# Building a Minibinder Against a Phage Glycosyltransferase, Residue by Residue

The target was a glycosyltransferase 2-like protein from an uncultured Caudovirales phage, and the sequence shown may be only one domain of it. Enzymes of this broad family transfer sugars from activated donors to acceptor molecules. No binder described here was made or tested in a laboratory: the structures are computed models, and every effect on binding is a prediction.

Target sequence: MTLSILICSLHKRSGMMRGLVDELRRQINGSEEVEILTHVDGGEISTGNKRNTLVNIARGTYVVHVDDDDEVASDYVSSILEAAKQDTDAIVFNGIMTTDGLNPKKWYISKDLPYKSEIRNGQEIYLRYPNHIVPIKRRIALQVPFENKYREEDYNFATQLHKRELIKTETKIDKELYTYKFVNHK

## The site and the starting binder

The site combined a helical face with an exposed strand. The helical part ran from His11 to Arg25 and offered nonpolar Met17 and Val21 among charged Arg18, Asp22 and Arg25. The strand ran from Val34 to Asp41. Around it lay Glu32, Glu44, Ile45, Ile57 and Arg59, so charges of both signs sat close to greasy patches.

The starting binder was a 68-residue minibinder.

Starting design: MKIEDGKLILDKDEYSEKDWNKALEIIEEANKKFFYIERFDKNKVTIYLKEEDLEEFKELLEEIKKEQ

Predicted starting complex, target first:
Amino acid sequence: MTLSILICSLHKRSGMMRGLVDELRRQINGSEEVEILTHVDGGEISTGNKRNTLVNIARGTYVVHVDDDDEVASDYVSSILEAAKQDTDAIVFNGIMTTDGLNPKKWYISKDLPYKSEIRNGQEIYLRYPNHIVPIKRRIALQVPFENKYREEDYNFATQLHKRELIKTETKIDKELYTYKFVNHK
Amino acid sequence: MKIEDGKLILDKDEYSEKDWNKALEIIEEANKKFFYIERFDKNKVTIYLKEEDLEEFKELLEEIKKEQ
């Protein structure tokens, strides 16, 4: 088992989660290299604790979280499996953030990047160090439990990975494989 | 469908495509009510449930077999 894809959700969001699972299963196409784990409840368990449970029962050499309201590129699984052959601590890729389906902004992740934004060619871009949406070795993920929180558990996870320098090597995929769909609630 | 160590295990190879899709729809509908974890691995779906919910879930899925 090379990759475990981990998805937390809620009963009321289960339709959206099923759409994501169906897409991932199409990409996996019967491969024995990938599993999907979901953890769904009514909100009784924090997002952080759900993520921890899924990491603990995962069978993959690599684990990665995918948020139930986000999208993955059609070559997400195949690109990650190819990169996994390098056997590095992390597999990083690029992505897009949209706000209410509009205003796409690119983001870049690497162990050697800071957490900031900047202007590149007149466009705002985001720079990040590895976080929960980056495939990482399960043995490393186990060293950084998510906090028992419904929100911002991902920020602390990424901060601890970075501060403790737990990712020593990475493979870079120069593709936009993930769309972070931010919804502006007024 | 089989039950192993308090888990429901569905194997796609034991179902027609139509009946498999119906099974997934039943699981999705029940998911609005029950707390669980799902594992999708190749052609299998393993459902981890509370012991108290296992029998009710099993009965919902057994209706698919009767329709063959």

Its third strand, residues 36 to 41, paired with the target's strand through backbone hydrogen bonds: Tyr36 with Val40, Glu38 with Thr38, and Phe40 with Ile36. Its first helix supplied Glu28 and Asn31, and Phe35 sat in the loop just before the strand. This design was the first baseline.

## The pairing strand and the loop before it

The first round tested p.Glu38Asp, in the middle of the binder's strand. Glu38 formed a salt bridge with target Arg18 and hydrogen-bonded to target Thr38, in addition to its backbone pairing. The mutation shortened the side chain by one carbon and kept its negative charge. It was predicted to bind much worse, so the baseline stayed. Asp38 kept only the backbone pairing with Thr38, although the binder's Glu28 picked up a salt bridge with Arg18. A likely reason is that aspartate still carried a charge but was too short to pair it.

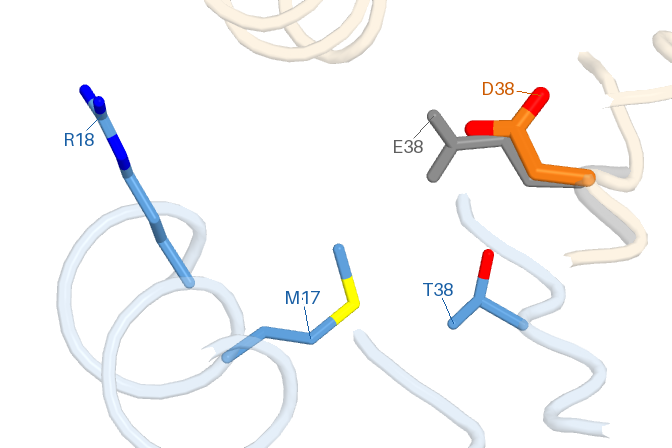
Close-up of p.Glu38Asp with target residues Met17, Arg18 and Thr38; the old side chain is gray, the new one orange and the target's residues blue. Each close-up shows one of several predicted models, with close polar atoms joined by dashes; a bond that most other predictions lack is treated as absent in the text.

The next round moved to the end of the strand with p.Asp41Arg. Asp41 made a salt bridge with target Arg59 but also lay near target Glu35, a like charge. The mutation reversed the binder's charge. Predicted binding was essentially unchanged, and the baseline was kept. Arg41 packed against target Met1 and Glu35 and hydrogen-bonded to the backbone of Glu32, but it now sat near the like charge of Arg59. Probably one mixed set of charge contacts had simply been traded for another.

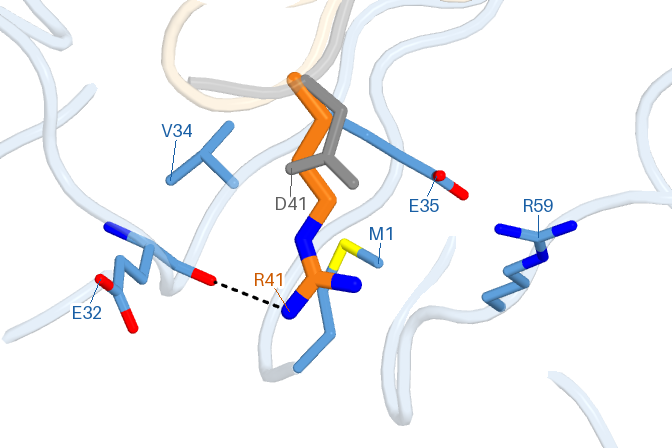
Close-up of p.Asp41Arg with target residues Met1, Glu32, Val34, Glu35 and Arg59.

Then came p.Phe34Arg, in the loop before the strand, where Phe34 only grazed target His11. The mutation replaced an aromatic ring with a long, positively charged chain. Predicted affinity came out about level, so the baseline did not move. Position 34 gained a hydrogen bond from its own backbone to His11, and the binder's Tyr36 now touched His11 too, while Asn31 lost its packing on target Val40. With so little contact at the start, this side chain probably had little to lose.

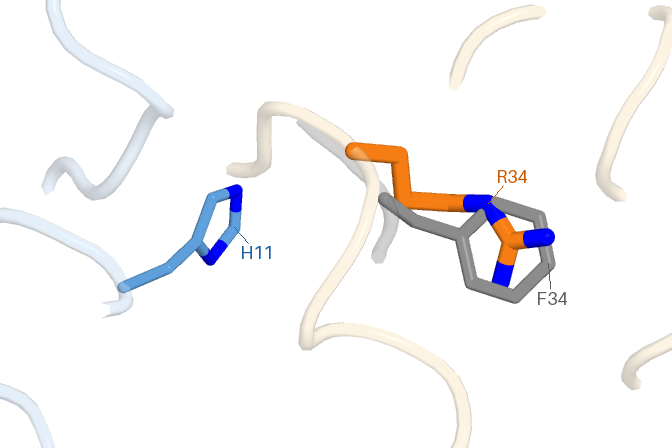
Close-up of p.Phe34Arg with target residue His11.

## Where helix and strand meet Arg18

The following round joined two mutations, p.Glu28Tyr/Glu38Val. In the baseline, Glu28 on the first helix packed against target Arg18, while Glu38 on the strand held the salt bridge and hydrogen bond already described. Both acids were replaced, one by an aromatic residue and one by a small nonpolar one. The pair was predicted to bind far better and became the new baseline.

Tyr28 still packed against Arg18 and added a hydrogen bond to target Asp22. Val38 kept the backbone pairing with Thr38. Elsewhere, the binder's Glu25 formed a salt bridge with Arg18, and its Tyr48 packed on target Ile57. A plausible reading is that tyrosine suited this mixed surface because it offers both a ring and a polar hydroxyl. The mutations were never separated, however, so the gain belongs to the pair.

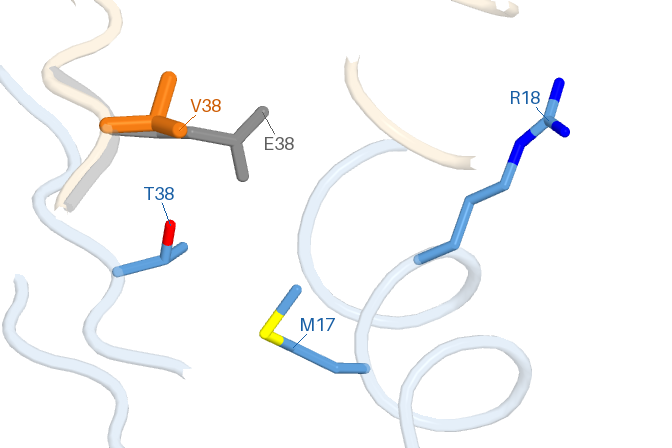
Close-up of p.Glu38Val with target residues Met17, Arg18 and Thr38.

## The middle of the strand: Arg39 and its neighbors

Attention turned to p.Arg39Tyr. Arg39 made a salt bridge with target Glu35, packed against Leu37 and Arg59, and hydrogen-bonded to the backbone of Ile57, despite the like charge of Arg59 nearby. The mutation kept a large side chain but removed its charge. It was expected to reduce affinity strongly, and the baseline held. The model did not place this variant reliably enough for its new contacts to be read. Losing the positive partner for Glu35 is a reasonable suspect.

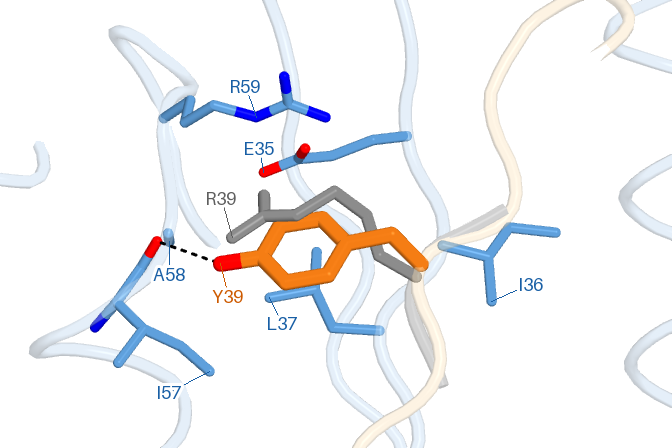
Close-up of p.Arg39Tyr with target residues Glu35, Ile36, Leu37, Ile57, Ala58 and Arg59.

The same change returned with a partner in p.Phe35Gln/Arg39Tyr. Phe35, in the loop, packed at this stage on target Asp41 and Glu44, and Arg39 had the contacts just listed. Again predicted affinity was much lower, and the baseline remained. Here the new contacts could be read: Tyr39 packed on Glu35, Leu37 and Arg59, and Gln35 on Ile45. Tyr28 gained packing on target Met17 and Val21, while Tyr48 lost Ile57. Tyrosine thus kept the packing but not the salt bridge, which may be why it fell short. Because p.Arg39Tyr alone had shown a similar drop, there is no sign that glutamine was needed to cause it.

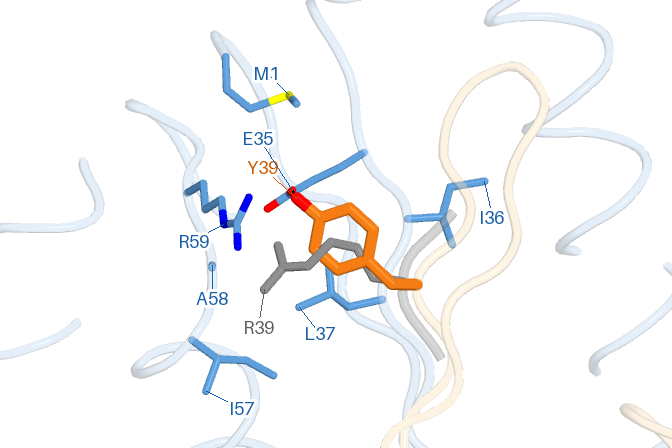
Close-up of p.Arg39Tyr, from the round that paired it with p.Phe35Gln, with target residues Met1, Glu35, Ile36, Leu37, Ile57, Ala58 and Arg59.

Next was p.Tyr36Met, at the start of the strand. Tyr36 contributed its backbone pairing with target Val40, with no other contact recorded in this baseline. The mutation exchanged an aromatic, partly polar side chain for a flexible nonpolar one. It was predicted to bind far better, and it was carried forward as the new baseline. Met36 kept the same backbone pairing; Tyr28 gained packing on Val21, and the binder's Ile37 lost its packing on Ile57. These small shifts do not explain so large a gain, and the cause is best left open.

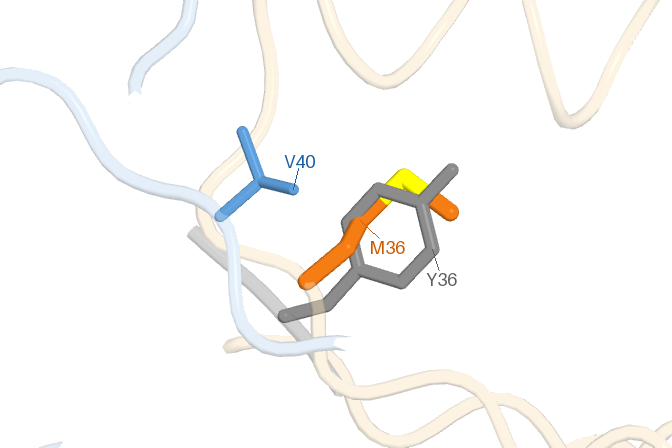
Close-up of p.Tyr36Met with target residue Val40.

## Phe40, Arg39 again, and the quieter side of the helix

The round p.Asp13Glu/Phe40Tyr combined a loop residue with no steady target contact and a strand residue with many. Phe40 packed on target Val21, Arg25 and Ile36, and its backbone paired with Ile36. One mutation lengthened an acid; the other added a hydroxyl to a ring. Together they left predicted binding roughly where it was, and the baseline stood. Tyr40 kept every contact of Phe40, Glu13 still touched nothing steadily, and Tyr28 lost its packing on Val21. The ring common to both residues probably did most of the work at position 40.

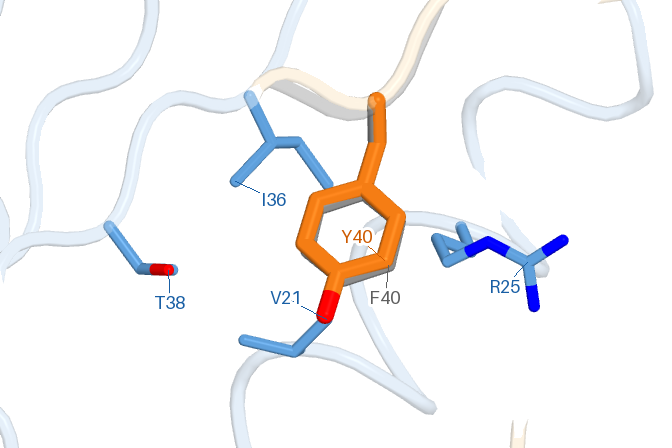
Close-up of p.Phe40Tyr, from the round that paired it with p.Asp13Glu, with target residues Val21, Arg25, Ile36 and Thr38.

On the first helix, p.Asn21Glu put a negative charge where Asn21 had no steady contact with the target. No real change in affinity was predicted, and the baseline was retained. Glu21 made no steady contact either, which fits a position away from the interface.

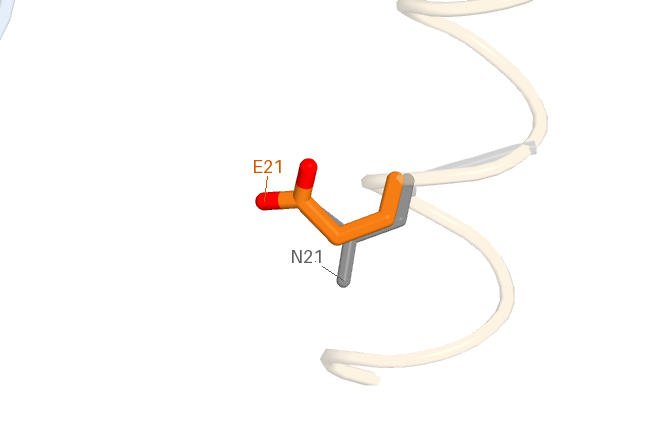
Close-up of p.Asn21Glu, with no target residue close enough to be drawn.

Position 39 came up once more with p.Arg39Glu. Arg39 still bridged Glu35, packed on Leu37 and Arg59, and reached the backbone of Ile57; the mutation reversed its charge. Predicted binding was severely reduced, leaving the baseline in place. Glu39 formed a salt bridge with Arg59 and packed on Leu37, but it now faced the like charge of Glu35, and Ile37 regained packing on Ile57. The new salt bridge evidently did not compensate in the prediction, perhaps because Glu35 was left facing an acid.

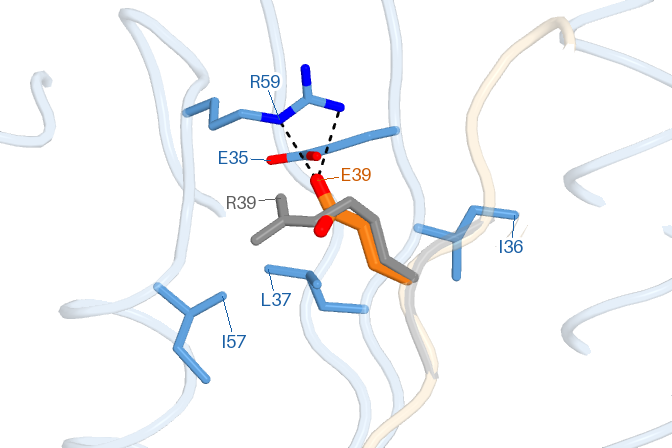
Close-up of p.Arg39Glu with target residues Glu35, Ile36, Leu37, Ile57 and Arg59.

A further round tried p.Phe40Tyr alone, starting from the same Phe40 contacts with Val21, Arg25 and Ile36. The prediction was again about even, and the baseline was kept. Tyr40 reproduced those contacts, and Tyr28 again lost Val21. The extra hydroxyl found no recorded partner, so it plausibly added little.

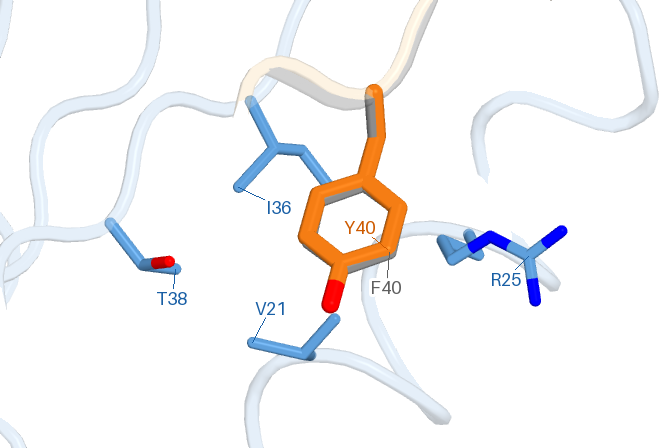
Close-up of p.Phe40Tyr on its own with target residues Val21, Arg25, Ile36 and Thr38.

With p.Leu24Ile, a helix residue that lightly brushed target Arg25 was swapped for its isomer. Affinity was expected to stay much the same, so nothing was carried forward. Ile24 packed more definitely on Arg25, and Tyr28 gained packing on Asp22. The two side chains are equal in size and both nonpolar, which may be why the difference was negligible.

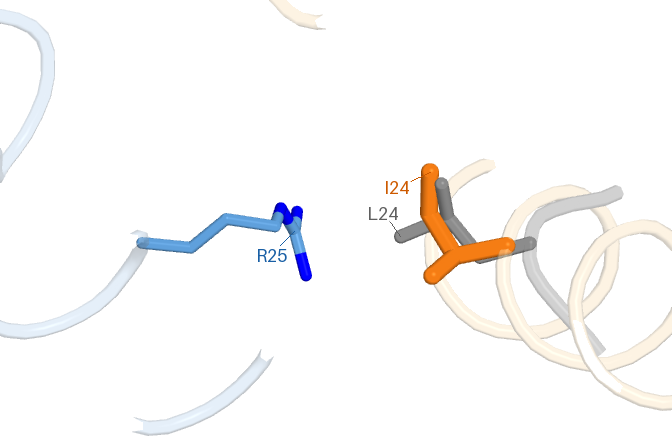
Close-up of p.Leu24Ile with target residue Arg25.

## The loop at Phe35

In p.Phe35Pro, a flat aromatic residue gave way to a compact, rigid one. Phe35 packed on target Asp41 and Ile45. The variant was predicted to bind about as well as the baseline, which stayed in place. Pro35 packed on His11 and Asp41, and Ile37 gained contacts with Leu54 and Ile57. Other nonpolar contacts may have made up for the lost ring.

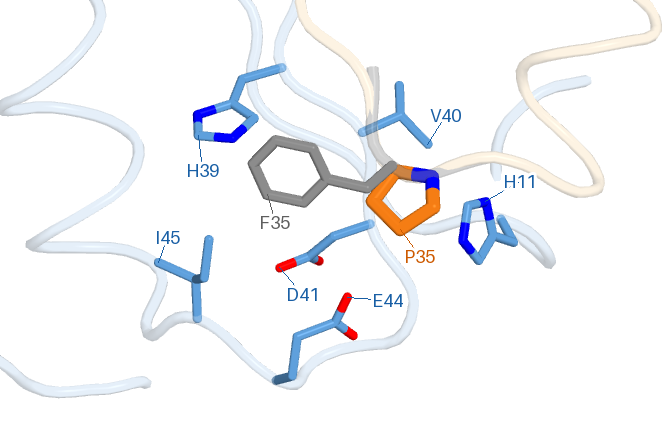
Close-up of p.Phe35Pro on its own with target residues His11, His39, Val40, Asp41, Glu44 and Ile45.

The proline then appeared in p.Lys18Glu/Phe35Pro. The binder's Lys18, on the first helix, had no steady target contact, while Phe35 packed as before. Predicted affinity was once more close to unchanged, and the baseline was not replaced. Pro35 packed on Asp41 alone, Ile37 gained Ile57, and Glu18 remained without a steady contact. Reversing a charge that far from the target probably mattered little.

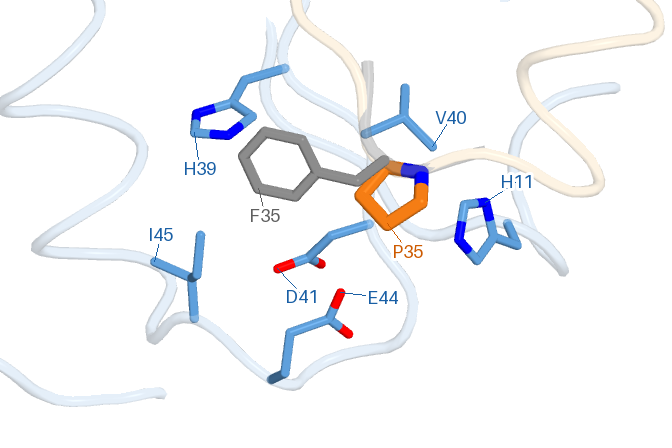
Close-up of p.Phe35Pro, from the round that paired it with p.Lys18Glu, with target residues His11, His39, Val40, Asp41, Glu44 and Ile45.

It appeared again in p.Phe35Pro/Glu63Lys, this time with a charge reversal on the second helix, where Glu63 also lacked steady contact. No meaningful shift in binding was predicted, and the baseline persisted. Pro35 packed on His11 and Asp41, Ile37 gained Leu54 and Ile57, and Lys63 touched nothing steadily. These were the contacts seen with proline alone, so position 63 seems to have been a bystander.

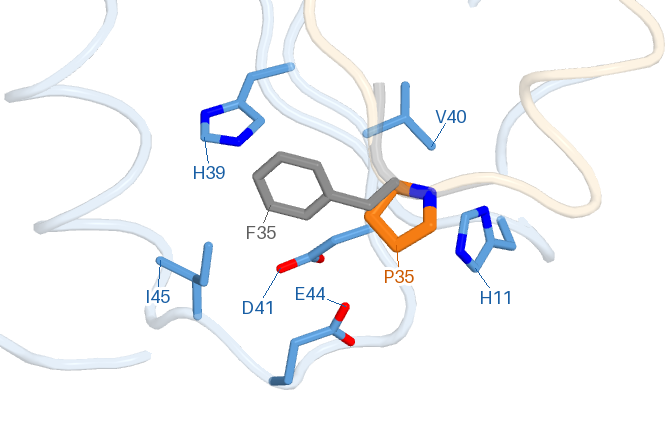
Close-up of p.Phe35Pro, from the round that paired it with p.Glu63Lys, with target residues His11, His39, Val40, Asp41, Glu44 and Ile45.

## The helix at Glu25 and Asn31

Another round changed two contacting helix residues, p.Glu25Gln/Asn31Lys. Glu25 made the salt bridge with target Arg18; Asn31 hydrogen-bonded through its backbone to His11 and packed on Val40. One mutation removed a negative charge, and the other added a positive one. The pair was predicted to bind worse, so the baseline was not displaced. Gln25 kept only a hydrogen bond to Arg18. Lys31 kept the backbone bond to His11 and gained packing on Met17 and a hydrogen bond to Thr38. Weaker pairing with Arg18 may have outweighed those gains, but the two mutations were not tested apart.

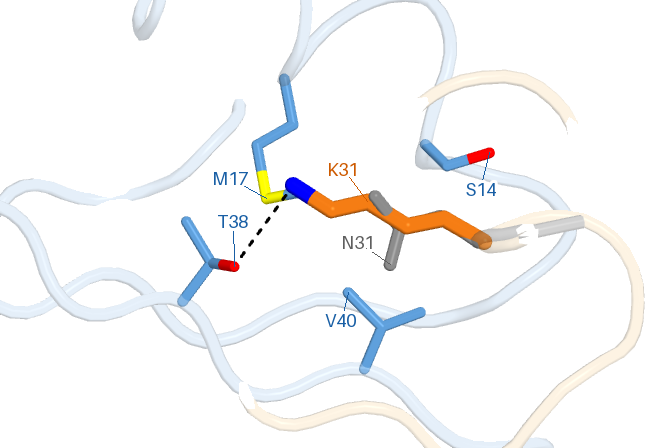
Close-up of p.Asn31Lys, from the round that paired it with p.Glu25Gln, with target residues Ser14, Met17, Thr38 and Val40.

## The final design

The last baseline was therefore the best design overall: the starting binder with p.Glu28Tyr/Tyr36Met/Glu38Val. It was predicted to bind far better than the start, and its interface was modelled with confidence.

Final design: MKIEDGKLILDKDEYSEKDWNKALEIIYEANKKFFMIVRFDKNKVTIYLKEEDLEEFKELLEEIKKEQ

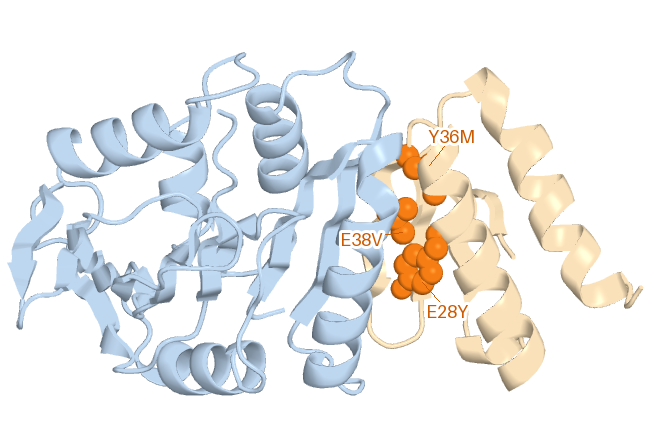
The whole final complex, with the target pale blue, the binder pale orange and the side chains that differ from the start, Tyr28, Met36 and Val38, as orange spheres.

## What this target wants from a binder

The predictions favor a strand that pairs with the target's Ile36, Thr38 and Val40, carrying side chains matched to each neighbor. Position 39 gave the clearest lesson. It wants a positively charged arginine facing Glu35, since a neutral tyrosine and an acidic glutamate were both predicted to be far worse. Position 40 wants a large aromatic ring against Val21, Arg25 and Ile36, and phenylalanine and tyrosine served about equally.

Methionine was strongly favored over tyrosine at position 36, though the contacts do not show why. At position 38, a shortened acid is best avoided. Valine there did well alongside Tyr28, which met both Arg18 and Asp22, but how much each contributed is unknown. Keeping Glu25 opposite Arg18 and Asn31 near His11 also looks prudent, with the doubt that those two were changed only together.

Position 35 tolerated proline in place of phenylalanine, and positions 24, 34 and 41 tolerated the single swaps tried. Changes at 13, 18, 21 and 63, all without steady target contact, brought no predicted gain. The broader lesson is to match charge and shape where the binder meets the target, and not to count salt bridges alone: Glu39 gained one with Arg59 and was still predicted to bind far worse.